The target, a metallopeptidase family protein from Micrococcales, had the sequence: MRSRSAAFDDAVLRAVEVCESRWSVSVADIEIGVEEVPPSDPSSWEDSVPLGRAFPADGRHRARMVLYRLPIQTRAHDRVEREALIEHVVRTQLAGLLGRPLDDEDDL

The starting binder, an antibody Fv, had the sequence: VH: QVQLVQSGAEVKKPGASVKVSCKASGYTFTDHYMHWVRQAPGQGLEWMGRINPNSGDTKYAPRLQDRVTMTRDTSTSTVYMELSSLRSEDTAVYYCARTELLTLGYWGQGTTVTVSS VL: DVVMTQSPLSLPVTLGQPASISCKSSQSSSEEFGLSGLNWFQQRPGQSPRRLIYWASNRSSGVPDRFSGSGSGTDFTLKISRVEAEDVGVYYCMQITPELFTFGQGTRLEIK

The two are predicted to dock like this:
Amino acid sequence: MRSRSAAFDDAVLRAVEVCESRWSVSVADIEIGVEEVPPSDPSSWEDSVPLGRAFPADGRHRARMVLYRLPIQTRAHDRVEREALIEHVVRTQLAGLLGRPLDDEDDL
Amino acid sequence: QVQLVQSGAEVKKPGASVKVSCKASGYTFTDHYMHWVRQAPGQGLEWMGRINPNSGDTKYAPRLQDRVTMTRDTSTSTVYMELSSLRSEDTAVYYCARTELLTLGYWGQGTTVTVSS
Amino acid sequence: DVVMTQSPLSLPVTLGQPASISCKSSQSSSEEFGLSGLNWFQQRPGQSPRRLIYWASNRSSGVPDRFSGSGSGTDFTLKISRVEAEDVGVYYCMQITPELFTFGQGTRLEIK
Repeated sequence: MRSRSAAFDDAVLRAVEVCESRWSVSVADIEIGVEEVPPSDPSSWEDSVPLGRAFPADGRHRARMVLYRLPIQTRAHDRVEREALIEHVVRTQLAGLLGRPLDDEDDL
Repeated sequence: QVQLVQSGAEVKKPGASVKVSCKASGYTFTDHYMHWVRQAPGQGLEWMGRINPNSGDTKYAPRLQDRVTMTRDTSTSTVYMELSSLRSEDTAVYYCARTELLTLGYWGQGTTVTVSS
Repeated sequence: DVVMTQSPLSLPVTLGQPASISCKSSQSSSEEFGLSGLNWFQQRPGQSPRRLIYWASNRSSGVPDRFSGSGSGTDFTLKISRVEAEDVGVYYCMQITPELFTFGQGTRLEIK
């Protein structure tokens, strides 16, 4: 039987795969992570708990995208909403890392 | 359900070319990369490259990049792999494989290509 | 440039006994989700390969729970808790690297 965390990770992977194809990019150079909660300093979140973060590449580290499992699961009320939220976070974070506009109807 | 159906076996002479097809069904063809993997008799798996069926962009294994061409036809949901300047060591079963969860989750039935003089 | 080294290359096993296959990568990888994309495939005699494990430890749909994957960094392991007759075949690890996919040499599992 698959765990709830495995189903979450699969939804992340599905969202990334669709972005790769639709944008004709490879994310093999981007580390994809899932963590339970954001860093412990909540003062950096003023109005709301972040759902994910993106970290651009530097000279020593690959670009990295992290989704925060608990904030996403808490905000989403069912599986359909959770998967849609994951897709949104992945799309937004990858667009930022790749320098693409978030309004991308024209990116078909 | 996802299906990948490949073209039939081929017998070729050294120096010729071969073009293998892989017809996809059961999913949105342009939403997933397609890979090609080959396996010489009694040997392991060798990744050959991949194609983005949405854009046509390709990436090939460096050992093969001078001889391999991958294309697709979105109207028939079919990808093609062409290998030129065939040698006896190109005798292998050639597989197409679609990504699922960023790895090779669906595989075609394989196409045997025999290169003999 | 990545080399994936499997051991053993030949693995005779008595039915009902456990089996363990090692896969080592020539490149170090980080400990976090998504780092190596390490995968395990099974190829039964006369069949196409079939994915067993993705992202080091996740079982693909339909794979029995007697199969498990573990490991991090450069060292990964596939375990079969109790070998059954249908487990005969060749097992491959595969790592996704930034530019290409790289397979190990394969481990042939046989019933002795």

The site comprised a target helix running from about Asp9 to Arg22, the following loop, and a strand bearing Ile32 to Val34. Binder residues carry the prefix VH or VL, all others belong to the target, and numbering is sequential along each chain. Nothing was measured: every structure and every effect on binding was computed.

## Round 1: VH T99L

The VH T99L form was predicted to grip the target far less tightly than its parent, the starting design. VH Thr99, in CDR-H3, had hydrogen-bonded to Glu17. Leucine is bulkier and nonpolar, perhaps a poor neighbour for that carboxylate, but no reliable bound structure emerged to confirm this.

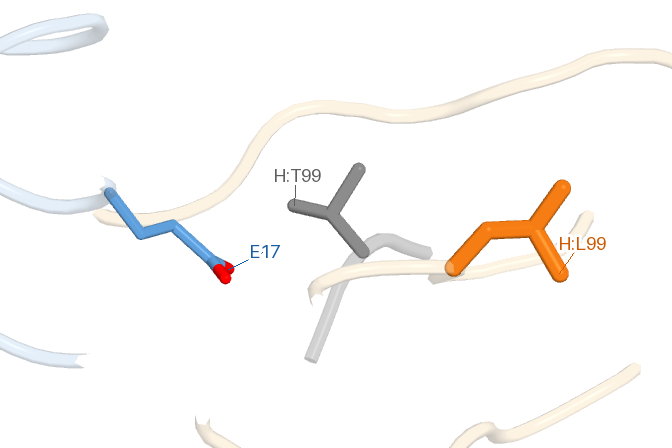
VH T99L laid onto the parent's pose beside target Glu17, with the old side chain gray, the new one orange and the target blue. Throughout, dashed lines are the polar contacts of just the one model drawn; the description keeps to bonds found in a majority of the models.

## Round 2: VL N58I

The VL N58I variant was expected to bind much more weakly than the parent. VL Asn58, in CDR-L2, had made no consistent target contact, and the variant could not be placed with confidence, so the contacts left this loss unexplained.

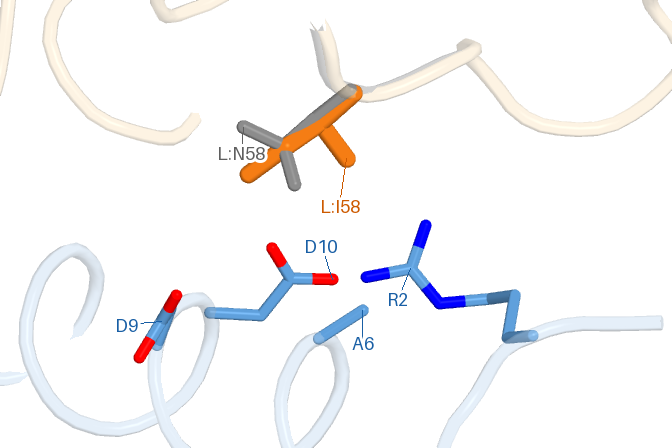
VL N58I laid onto the parent's pose, with target Arg2, Ala6, Asp9 and Asp10.

## Round 3: VL S30N

VL S30N was modelled as about as effective a binder as the parent. In CDR-L1, VL Ser30 had only grazed Glu31, whereas the longer asparagine lay against it and formed a hydrogen bond. Such a bond may merely replace one with water, and the substitution was not kept.

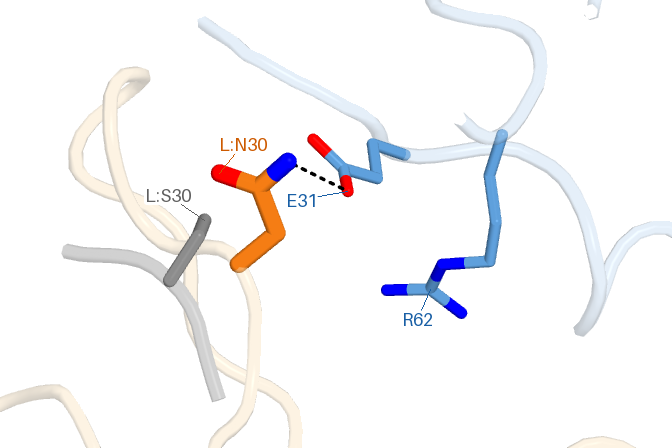
VL S30N with target Glu31 and Arg62.

## Round 4: VL F33R

VL F33R showed predicted binding on par with the parent. VL Phe33, in CDR-L1, had rested against Asp9 and target Ile32, Gly33 and Val34, while arginine merely brushed Arg62. The contacts did not explain why losing this packing cost so little. Phenylalanine was retained.

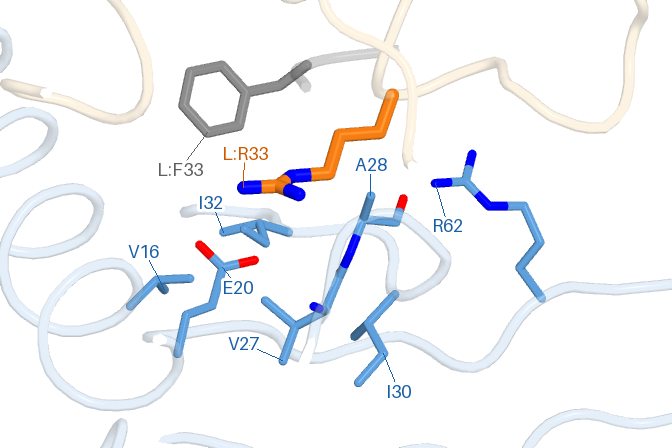
VL F33R, with the parent laid onto the new pose, among target residues including Val16, Glu20, Ile32 and Arg62.

## Round 5: VH L101R

For computed binding, VH L101R was very harmful. VH Leu101, in CDR-H3, had lain against Asp10 and Leu13 while its backbone hydrogen-bonded to Glu17. The variant gave no dependable complex; a long, charged side chain may have fitted poorly beside Leu13, despite the acidic residues nearby.

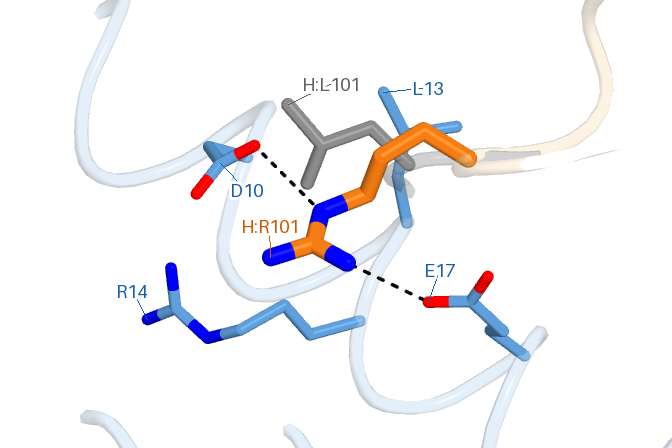
VH L101R with target Asp10, Leu13, Arg14 and Glu17.

## Round 6: VL E32I

With VL E32I, the binder's predicted hold was far stronger, and this variant became the parent. VL Glu32, in CDR-L1, had formed a salt bridge with Arg64 but sat near the like charge of Glu31. Isoleucine instead nestled against target Leu13 and Ile32, plausibly relieving repulsion while burying nonpolar surface between helix and strand.

The wider interface also adjusted. VH Asp31 reached Val18, and hydrogen bonds formed from the VH His32 backbone to Ser21 and from VH Asn54 to the Arg22 backbone. VH Tyr33 lost its bond to the Val25 backbone, VL Trp55 left Leu13, and VL Pro98 left Asp29.

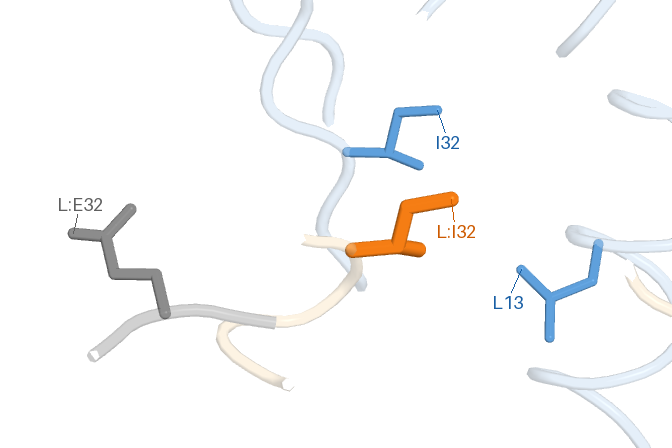
VL E32I, with the parent laid onto the new pose, beside target Leu13 and Ile32.

## Round 7: VH H32L

The VH H32L form was predicted to grip less tightly than the new parent. VH His32, in CDR-H1, had both leaned on Glu17 and hydrogen-bonded to it. Leucine kept only the packing, suggesting that the polar bond mattered. The backbone bond to Ser21 shifted to VH Asp31, which left Val18, and VH Asn54 lost its bond to Arg22.

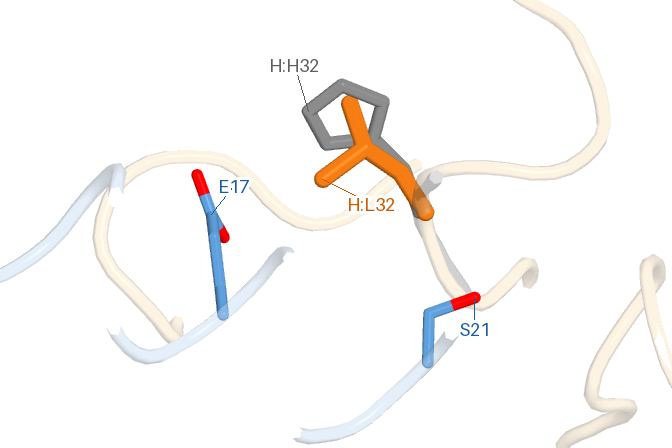
VH H32L with target Glu17 and Ser21.

## Round 8: VL F33L

The VL F33L variant was expected to bind more tightly, making VL E32I+F33L the parent. Alongside VL Ile32, the phenylalanine had touched Asp9, Val12, Leu13 and target Ile32 to Val34, with a backbone-to-backbone hydrogen bond to target Ile32. Leucine kept all but the Val34 contact, and VL Ile32 now reached Val16. The smaller hydrophobe may have let both residues settle more snugly.

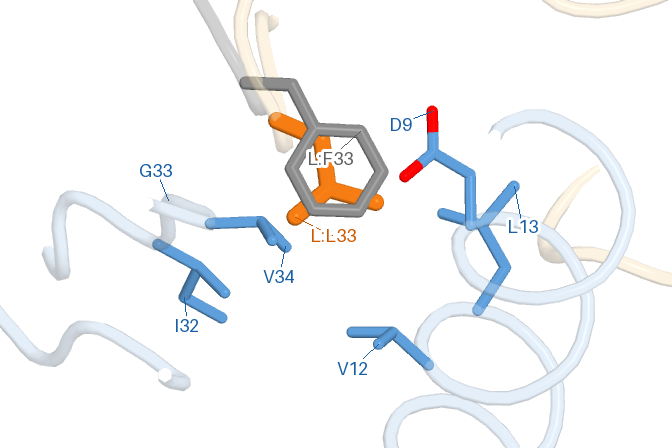
VL F33L with target Asp9, Val12, Leu13, Ile32, Gly33 and Val34.

## Round 9: VL I32S

VL I32S was modelled as a much weaker binder than the parent. Isoleucine had covered Leu13, Val16 and target Ile32; serine made no lasting contact, and VL Leu33 also lost Val12. Like glutamate before it, a polar residue appeared ill suited to this hydrophobic patch.

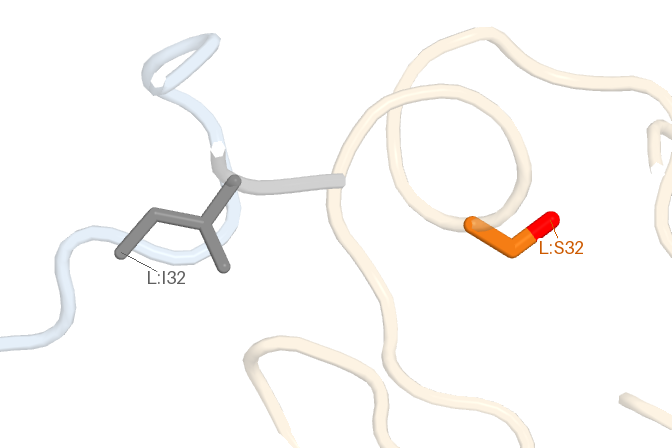
VL I32S, with the parent laid onto the new pose and no target residue near enough to draw.

## Round 10: VL Y54H

VL Y54H showed predicted binding comparable to the parent's and was not adopted. Histidine preserved this framework position's hydrogen bond to Asp10, which may have sufficed without the tyrosine's packing. VL Leu33 exchanged Leu13 for Val34, and VL Ile32 lost Val16.

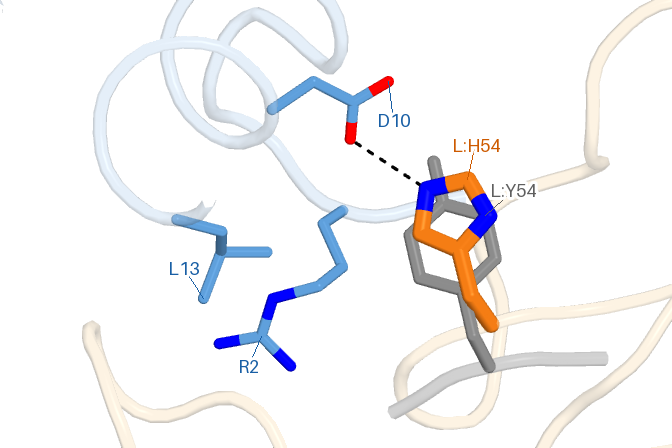
VL Y54H with target Arg2, Asp10 and Leu13.

## Round 11: VH L101E

VH L101E severely harmed computed binding. The leucine had contacted Asp10, Leu13 and Arg14, and the variant yielded no trustworthy pose. Repulsion from Asp10 and Glu17 was plausible, although arginine's earlier failure suggested that the position tolerated charge of either sign poorly.

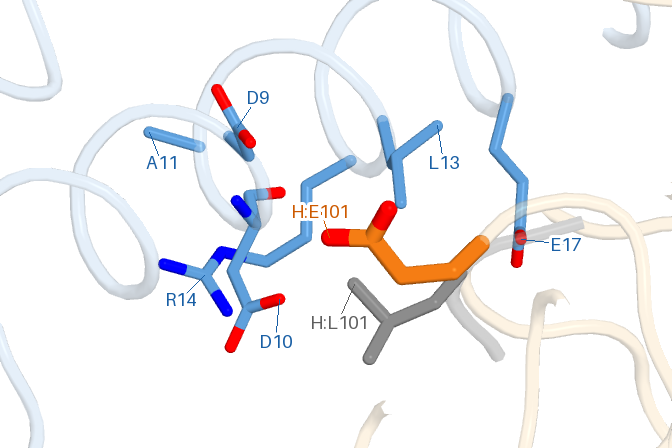
VH L101E laid onto the parent's pose, with target residues including Asp10, Leu13, Arg14 and Glu17.

## Round 12: VH S55E

With VH S55E, the predicted hold was essentially unchanged, and the parent stood. VH Ser55, in CDR-H2, had hydrogen-bonded to Ser24, whereas glutamate simply lay against it. The bond may have been dispensable because VH Asp57 also engaged Ser24.

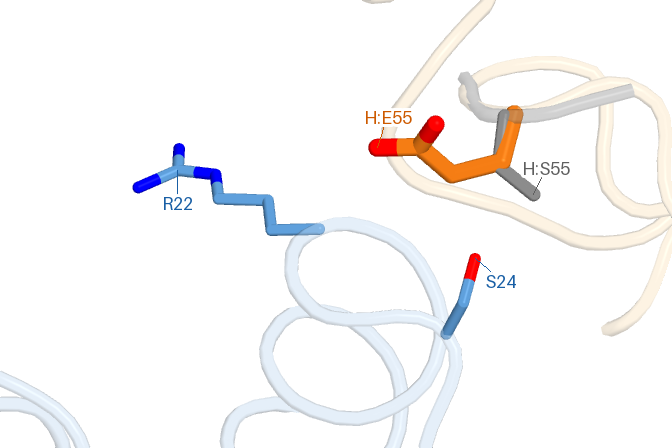
VH S55E with target Arg22 and Ser24.

## Round 13: VL P98L

The VL P98L form was predicted to grip about as tightly as the parent. VL Pro98, in CDR-L3, had rested on Ala28; leucine only skimmed Ala28 and Asp29, while VL Glu99 gained packing and a hydrogen bond with Ser26. These changes may have cancelled out, and proline stayed.

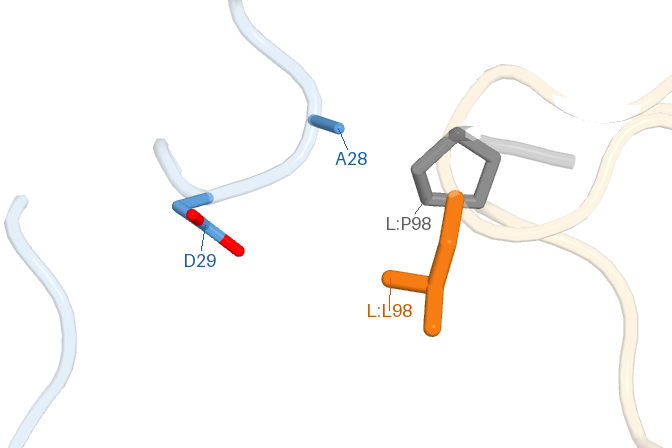
VL P98L with target Ala28 and Asp29.

## Round 14: VL L33K

The VL L33K variant was expected to bind far more weakly than the parent. Lysine kept neither the leucine's packing nor its backbone bond, and VL Ile32 lost Leu13 and Val16. VH Asp31 left Val18, while VH Tyr33 and VL Pro98 regained their starting contacts with Val25 and Asp29. Arginine had been tolerated here beside VL Glu32, so a charge perhaps became costly only once there was a hydrophobic pair to disrupt.

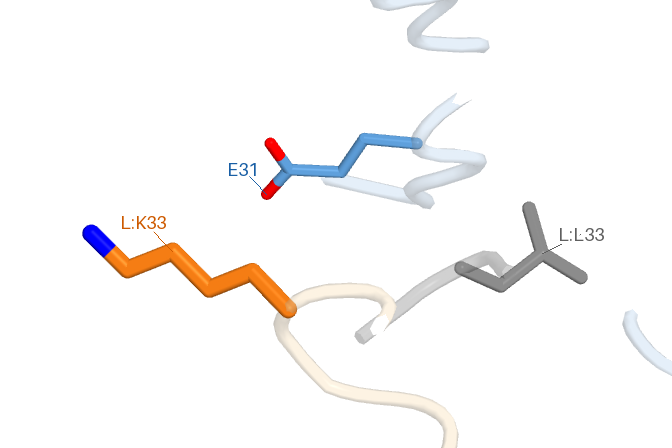
VL L33K, with the parent laid onto the new pose, near target Glu31.

## Round 15: VH T99N

VH T99N was modelled as roughly the parent's equal and was not kept. Asparagine scarcely reached Glu17, losing the threonine's hydrogen bond. VH Asn52 gained a bond to Ser21 as VH His32 lost its own, and VH Leu101 left Arg14. Leucine's earlier penalty here therefore probably reflected its bulk or nonpolar character more than the missing bond.

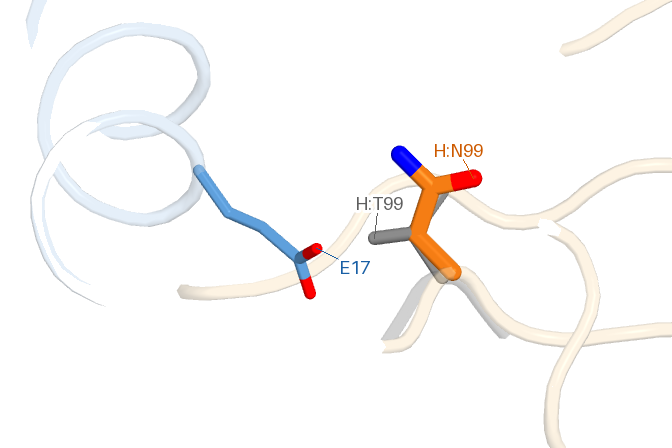
VH T99N with target Glu17.

## Round 16: VH L101T

VH L101T showed predicted binding level with the parent, which was retained. Threonine lost Arg14 but preserved the contacts with Asp10 and Leu13 and the backbone bond to Glu17, whose like charge VH Glu100 now approached. A smaller, uncharged side chain apparently sufficed.

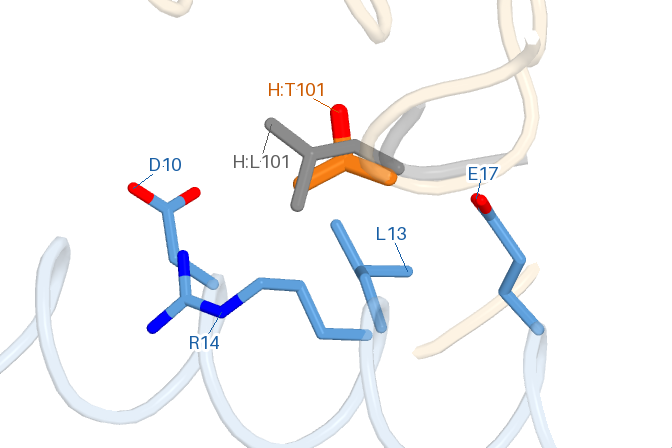
VH L101T with target Asp10, Leu13, Arg14 and Glu17.

## The resulting design

The best design, VL E32I+F33L, was predicted to bind far more tightly than the start, through a confidently modelled interface. Its sequence was: VH: QVQLVQSGAEVKKPGASVKVSCKASGYTFTDHYMHWVRQAPGQGLEWMGRINPNSGDTKYAPRLQDRVTMTRDTSTSTVYMELSSLRSEDTAVYYCARTELLTLGYWGQGTTVTVSS VL: DVVMTQSPLSLPVTLGQPASISCKSSQSSSEILGLSGLNWFQQRPGQSPRRLIYWASNRSSGVPDRFSGSGSGTDFTLKISRVEAEDVGVYYCMQITPELFTFGQGTRLEIK

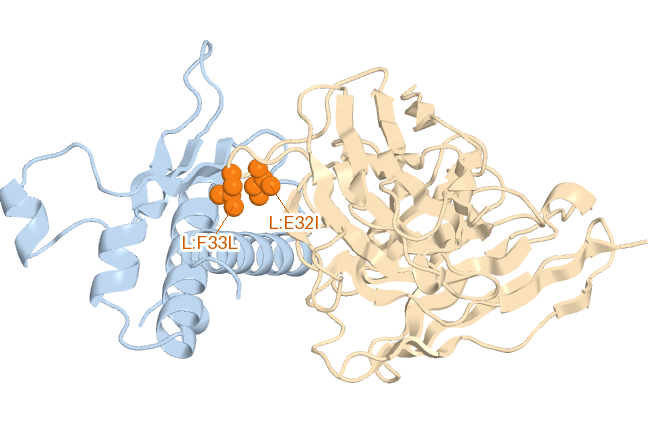
The final complex, with the target pale blue, the binder pale orange and the side chains of VL E32I+F33L as orange spheres.

The predictions favoured aliphatic side chains at VL 32 and VL 33, covering the patch formed by target Val12, Leu13, Val16 and Ile32, with a backbone bond to the strand. Around Glu17 they favoured a hydrogen-bonding residue at VH 32, a small polar one at VH 99, and an uncharged one at VH 101, whose backbone, like that of VH Leu102, bonded to the glutamate. VH 55 and VL 30, 54 and 98 each tolerated the substitution tried, without gain.

The predictions argued against polar or charged residues in the hydrophobic VL pair, either charge at VH 101, leucine at VH 32 or VH 99, and, for reasons the contacts did not reveal, isoleucine at VL 58.